A lone phenylalanine sits among the glutamates, lysines and methionines of a helical patch on the target, an ABM domain-containing protein. A nanobody is modelled against this patch and a neighbouring loop. All structures and binding effects here come from computation rather than measurement.

Target sequence: MYARITHVKMTDVKAAVERINENKHLMTEMTGWISSRIVQVSDDEAMGIGFFQTKEDYEASEEQFGKIMGVMKDFMAGPPDVKSGNVLFHHEA

Starting nanobody: QVQLQESGGGLVQPGGSLRLSCAASGTFFRYFGMGWYRQAPGKERELVASIGSDGSARYAESVEGRFTISRDNVKNTLYLQMNSLKPEDTAMYYCRDFFEDSWGQGTQVTVSS

Co-folded model of the target and the binder:
């Protein structure tokens, strides 16, 4: 399991997330995509966490990631800070 | 609107090499992925290679081992080095910016003896 972690400053985090909700198909079209979470970490900052079956699926997602970020570009107040890595621990209720 | 300008296409014999360039204008070039696509007459546009913001590259099976995608974030330029060219590589080649969801005008690559 592999994850992308995206930190971005937004002019309106809730509106940006609403735009994402209107375009959820961009995520379901990614092969090997498992799930995503978007967290508002302050009034003007969001952190997204996307999970993929494999690193190869994550690498294949670059096109759709660009499109997803592009859908909300009007809300971006700066460039994203993106990190990625292997998920070393996964435990569900 | 972002502008993408391809160059470097041309006529080449089988086994030859070409280097395609795509000059991009945009504020977020280095933060998102880009790709090279091609379209042969009567066919749909197909992904040839893509490169992430971290430099990770992916290739279509038909070109793996022969083509190399790269990017220069200082010059805002995407490259495709094409070696060991075959007649089936003949197509119009397009670059694409995934964030802006935009395409260049294309550059023609023709491989014939």
């Amino acid at each position: 399991m592999y994850a992308r972690i995206t930190h971005v400053k937004m002019t309106d985090v809730k509106a940006a997330v609403e735009r994402i909700n209107e375009n959820k198909h961009l995520m379901t079209e990614m092969t090997g995509w498992i799930s995503s979470r978007i967290v508002q970490v302050s009034d003007d900052e969001a952190m997204g966490i996307g999970f993929f079956q494999t690193k190869e699926d994550y690498e294949a997602s670059e096109e759709q990631f660009g499109k997803i970020m592009g859908v909300m570009k009007d809300f971006m107040a700066g460039p994203p800070d993106v990190k990625s890595g292997n998920v070393l621990f996964h435990h569900e209720a | 609107q972002v502008q993408l300008q391809e160059s470097g296409g041309g006529l080449v014999q089988p086994g030859g090499s070409l280097r395609l360039s795509c000059a991009a204008s945009g504020t977020f070039f280095r933060y998102f992925g880009m790709g090279w696509y091609r379209q042969a007459p009567g066919k749909e546009r197909e992904l040839v290679a893509s490169i992430g913001s971290d430099g990770s590259a992916r290739y279509a099976e038909s070109v793996e081992g022969r083509f190399t995608i790269s990017r220069d974030n200082v010059k805002n330029t995407l490259y495709l080095q094409m070696n060991s060219l075959k007649p089936e590589d003949t197509a119009m080649y397009y670059c694409r910016d995934f964030f802006e969801d935009s395409w260049g005008q294309g550059t023609q690559v023709t491989v014939s003896s």

Numbering runs sequentially along each chain, without an antibody scheme. In the binder's CDR1, F28 and Y31 lie against the target loop at G78, P79 and P80, while F32 meets target F65, M69 and P80. CDR2 faces target E59, A60 and E62, and CDR3 follows the target from E62 to M76. Each step mutates the reference, meaning the best design so far.

## Step 1: F28W

Problem: Compare the F28W variant with the starting design: which is predicted to bind more tightly?

Solution: The variant, which becomes the reference. Tryptophan keeps the phenylalanine's contacts with target G78 and P79 and also reaches M76. Its larger ring probably buries more of this nonpolar loop.

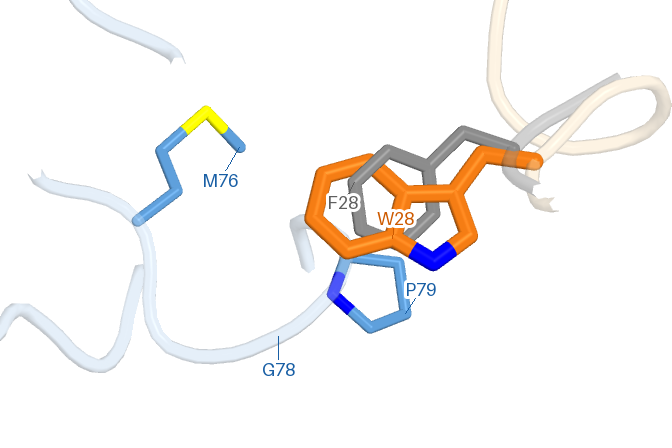
F28W, with the old side chain in gray, the new one in orange, and target M76, G78 and P79 in blue. Dashes in these pictures mark polar contacts in a single prediction; a bond that most other predictions lack is treated as absent in the text.

## Step 2: W28I and Y31F

Problem: Should W28I with Y31F be considered a gain-of-binding variant?

Solution: No, predicted binding falls sharply. Isoleucine loses the tryptophan's hold on the target loop, although binder F31 keeps target P79 and adds P80. Binder F32 and S56 also leave target F65 and E59, respectively. Lost loop packing is a likely cause, but neither mutation is isolated.

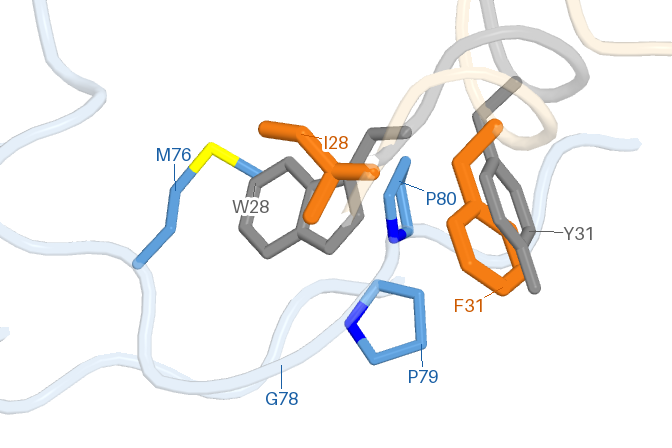
W28I and Y31F beside target M76, G78, P79 and P80.

## Step 3: S56G and R58E

Problem: Would a variant with S56G and R58E outcompete the reference?

Solution: No, it is predicted to lose. In CDR2, glycine gives up the serine's contact with target E59. Glutamate still rests against target E59 and A60 but lacks the arginine's hydrogen bond to the backbone of target E56. Its negative charge may also be repelled by E59.

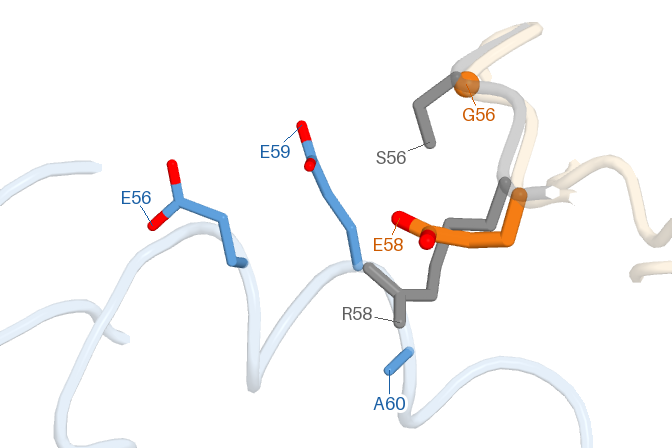
S56G and R58E near target E56, E59 and A60.

## Step 4: R96Y and F98L

Problem: Rate R96Y with F98L: helps, hurts, or neutral?

Solution: Hurts, by prediction. In CDR3, tyrosine loses the arginine's salt bridge to target E63 and only grazes K67. Leucine touches target E63 and K67 but lacks the phenylalanine's E62 contact and backbone hydrogen bond to K67. Binder S56 and R58 also slip off target E59.

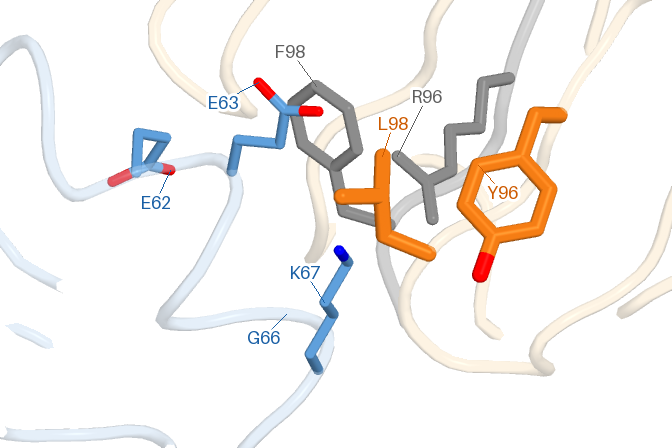
R96Y and F98L with target E62, E63, G66 and K67.

## Step 5: R96N

Problem: Should we expect R96N to leave binding intact, or change it?

Solution: Predicted binding stays about the same, so the reference is retained. Asparagine makes no lasting target contact, while binder F98 picks up target G66. Both the salt bridge to target E63 and the like-charge pairing with K67 disappear, perhaps offsetting each other. Losing that bridge alone therefore seems unlikely to explain step 4.

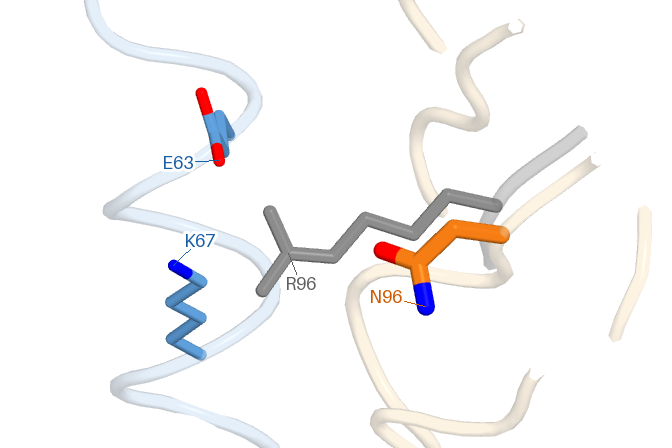
R96N near target E63 and K67.

## Step 6: S53A and D54S

Problem: Do S53A and D54S leave affinity intact?

Solution: No, predicted affinity increases, and both mutations enter the reference. Previously, binder S53 only brushed target E62, and D54 held a negative charge near it. Now A53 and S54 make backbone hydrogen bonds to E62, and the serine side chain bonds to it too. Replacing repulsion with hydrogen bonding plausibly explains the gain, which comes even as binder R96 loses its salt bridge.

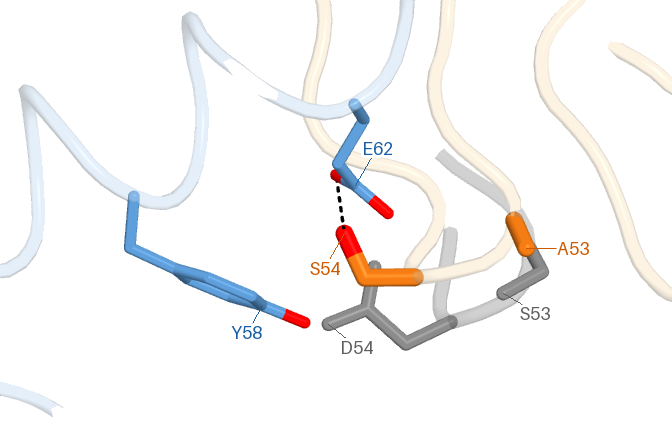
S53A and D54S beside target Y58 and E62.

## Step 7: F32L and S54T

Problem: Which is expected to bind more tightly, the variant with F32L and S54T or the reference?

Solution: The reference, by a wide predicted margin. Leucine retains target P80 but loses F65 and M69. Threonine leaves target E62 to hydrogen-bond with Y58 and touch V82 and K83, and binder A53 loses its E62 bond too. The new contacts apparently cannot replace the aromatic packing and the grip on the glutamate.

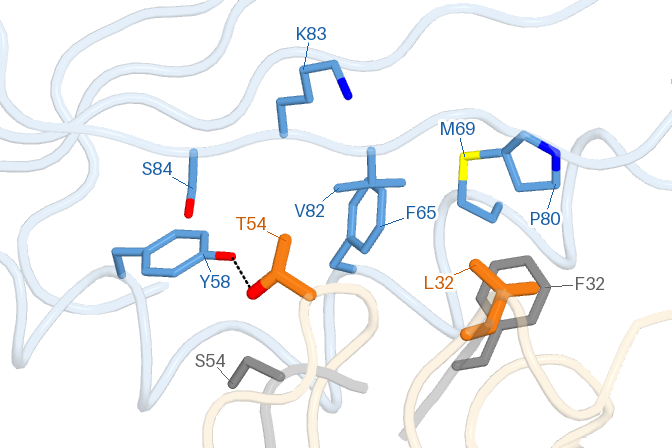
F32L and S54T among target Y58, F65, M69, P80, V82 and K83.

## Step 8: F98K and F99L

Problem: Does F98K with F99L count as a gain-of-binding variant?

Solution: No, it suffers a large predicted loss. In the reference, these CDR3 rings cover target E63, G66, K67, M69, G70, K73 and M76. The variant cannot be placed reliably on the target, so its contacts are unknown, but removing both rings may sacrifice too much packing.

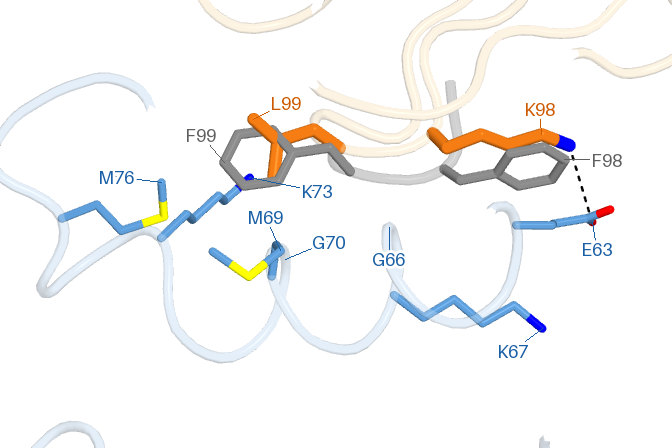
F98K and F99L with target E63, G66, K67, M69, G70, K73 and M76.

## Step 9: S56L and R96D

Problem: Would a variant carrying S56L and R96D outcompete the reference?

Solution: No, it is expected to lose. Leucine touches target E59 as serine did, and aspartate finds no stable partner where arginine sat near target K67. Binder Y31 loses target P80, and binder F32 loses target F65. The local contacts do not explain these more distant losses.

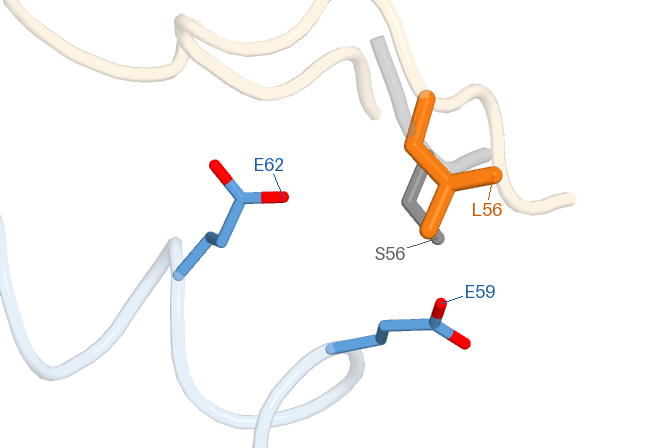
S56L beside target E59 and E62.

## Step 10: W28S and Y31T

Problem: Rate W28S with Y31T: helps, hurts, or neutral?

Solution: Hurts predicted binding severely. Serine lets go of target M76, G78 and P79, while threonine keeps P80 but loses P79. Aromatic faces stack well against proline rings, and these small polar side chains probably cannot supply that surface.

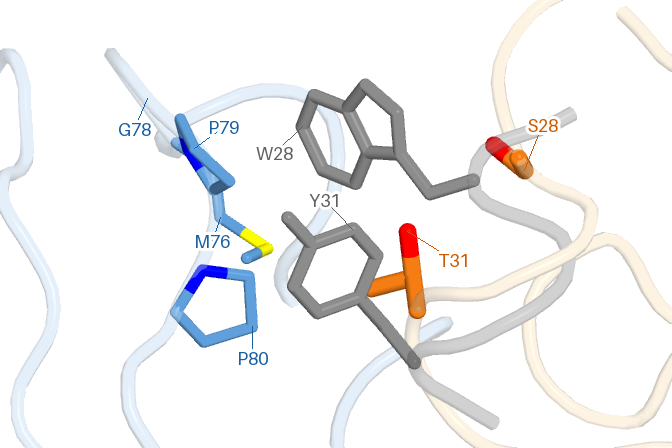
W28S and Y31T near target M76, G78, P79 and P80.

## Step 11: F32E and A53S

Problem: Should we expect F32E with A53S to leave binding intact, or change it?

Solution: Predicted binding changes greatly for the worse. No dependable bound arrangement emerges, so there are no new contacts to inspect. A53S restores the starting residue near target E62, whereas F32E puts a charge where a ring met nonpolar target F65, M69 and P80. That makes F32E the likelier cause, though it is not tested alone.

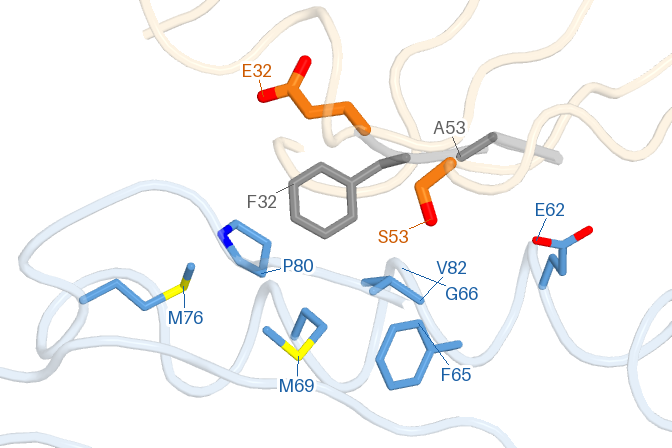
F32E and A53S with target E62, F65, M69 and P80.

## Step 12: S56T and F99L

Problem: Do S56T and F99L leave affinity intact?

Solution: No, computed affinity drops steeply. Threonine preserves the contact with target E59. Leucine, however, reaches only target M69, where phenylalanine also covered G70, K73 and M76, and binder F98 loses target K67. This suggests that position 99 needs breadth as well as hydrophobicity.

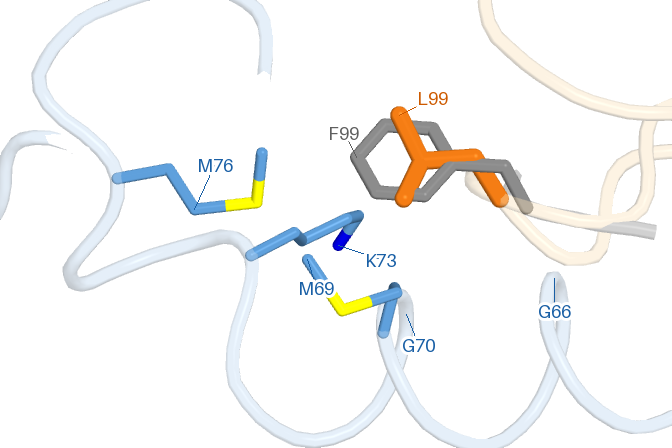
F99L beside target G66, M69, G70, K73 and M76.

## Step 13: G33A and F98Y

Problem: Compare the variant carrying G33A and F98Y with the reference: which is predicted to bind more tightly?

Solution: The variant, by a large margin, and it becomes the reference. Glycine had no steady contact, but alanine settles against target E62 and E63, its methyl group perhaps filling a gap. Tyrosine keeps a ring against target E63 and K67 while giving up G66. Either mutation, or both, could account for the gain.

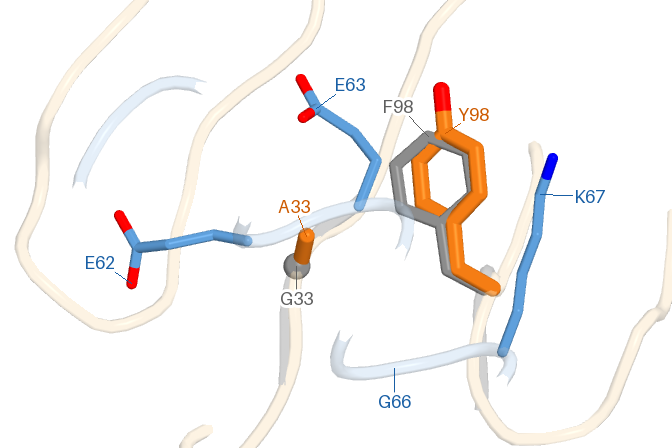
G33A and F98Y beside target E62, E63, G66 and K67.

## Step 14: Y31R and Y98I

Problem: Should Y31R with Y98I be considered a gain-of-binding variant?

Solution: No, it loses predicted binding. Arginine stays against target P79 and trades packing on P80 for a hydrogen bond to its backbone. Isoleucine keeps target E63 and K67 and adds G66, while binder W28 gains target P80. These contacts do not explain the decline, though both mutations remove an aromatic ring.

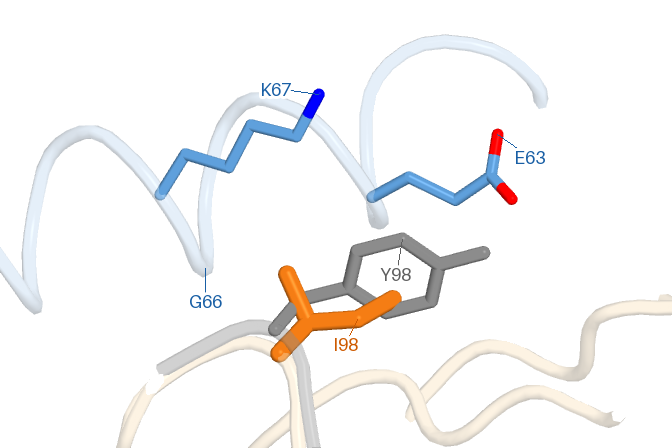
Y98I with target E63, G66 and K67.

## Step 15: G52L and R96F

Problem: Would a variant with G52L and R96F outcompete the reference?

Solution: No, it is predicted to lose heavily. Leucine presses on target E62, which glycine only skimmed, while binder A33 loses its E62 contact and A53 and S54 lose their backbone bonds to it. Phenylalanine removes the charge near target K67 but hardly touches that residue. Bulk at position 52 plausibly crowds out the network around E62.

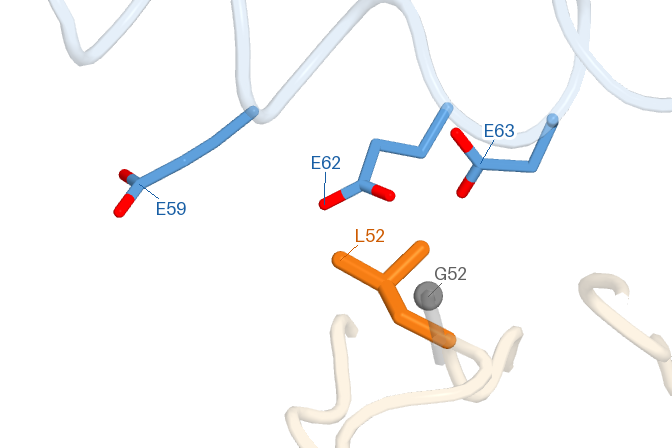
G52L near target E59, E62 and E63.

## Step 16: W28F and S56V

Problem: Rate W28F with S56V: helps, hurts, or neutral?

Solution: Hurts, in the model. Phenylalanine keeps target G78 and P79 but no longer reaches M76. Valine maintains the contact with target E59, and binder R58 gains a hydrogen bond to the backbone of target A60. The result mirrors step 1, pointing to the smaller ring as the probable cause.

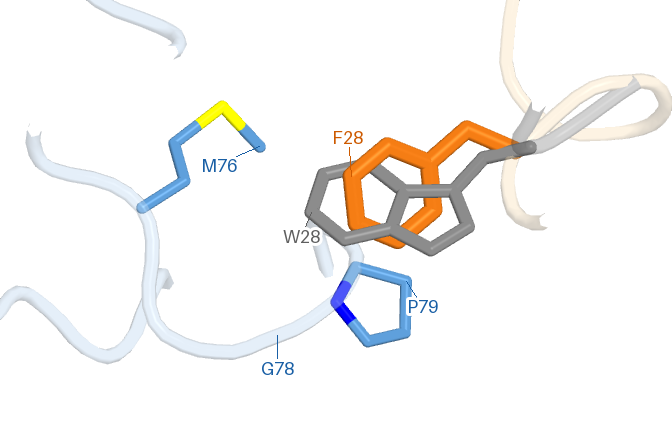
W28F beside target M76, G78 and P79.

## What the predictions favor

The best design comes from step 13. It carries F28W, G33A, S53A, D54S and F98Y, has a confidently modelled interface, and is predicted to bind far better than the start.

Final nanobody: QVQLQESGGGLVQPGGSLRLSCAASGTWFRYFAMGWYRQAPGKERELVASIGASGSARYAESVEGRFTISRDNVKNTLYLQMNSLKPEDTAMYYCRDYFEDSWGQGTQVTVSS

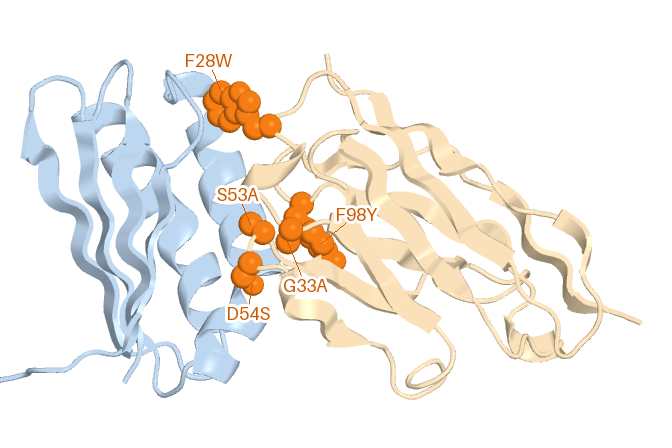
The final complex, with the target in pale blue, the binder in pale orange, and side chains that differ from the start as orange spheres.

The predictions favor broad aromatic side chains over the target's loop and helix. Binder W28 and Y31 cover the loop from target M76 to P80, and binder F32 meets target F65 and M69. Binder Y98 lies on target E63 and K67, with binder F99 spanning target M69, G70, K73 and M76. Only the preference for tryptophan at 28 is isolated by a single mutation; the rest are inferred from pairs.

Around target E62 and E63, the predictions favor small, uncharged binder residues: alanine at 33 for close packing, glycine at 52 for room, and A53 and S54 for hydrogen bonds. Binder R58 and E100 complement target E63 and K73 with salt bridges, although E100 is never varied. The starting salt bridge from binder R96 appears dispensable.

The changes to avoid, on this computed evidence, are swapping interface rings for aliphatic, small polar or charged side chains, placing acidic residues beside the target's glutamates, and crowding the binder's CDR2 where it holds target E62.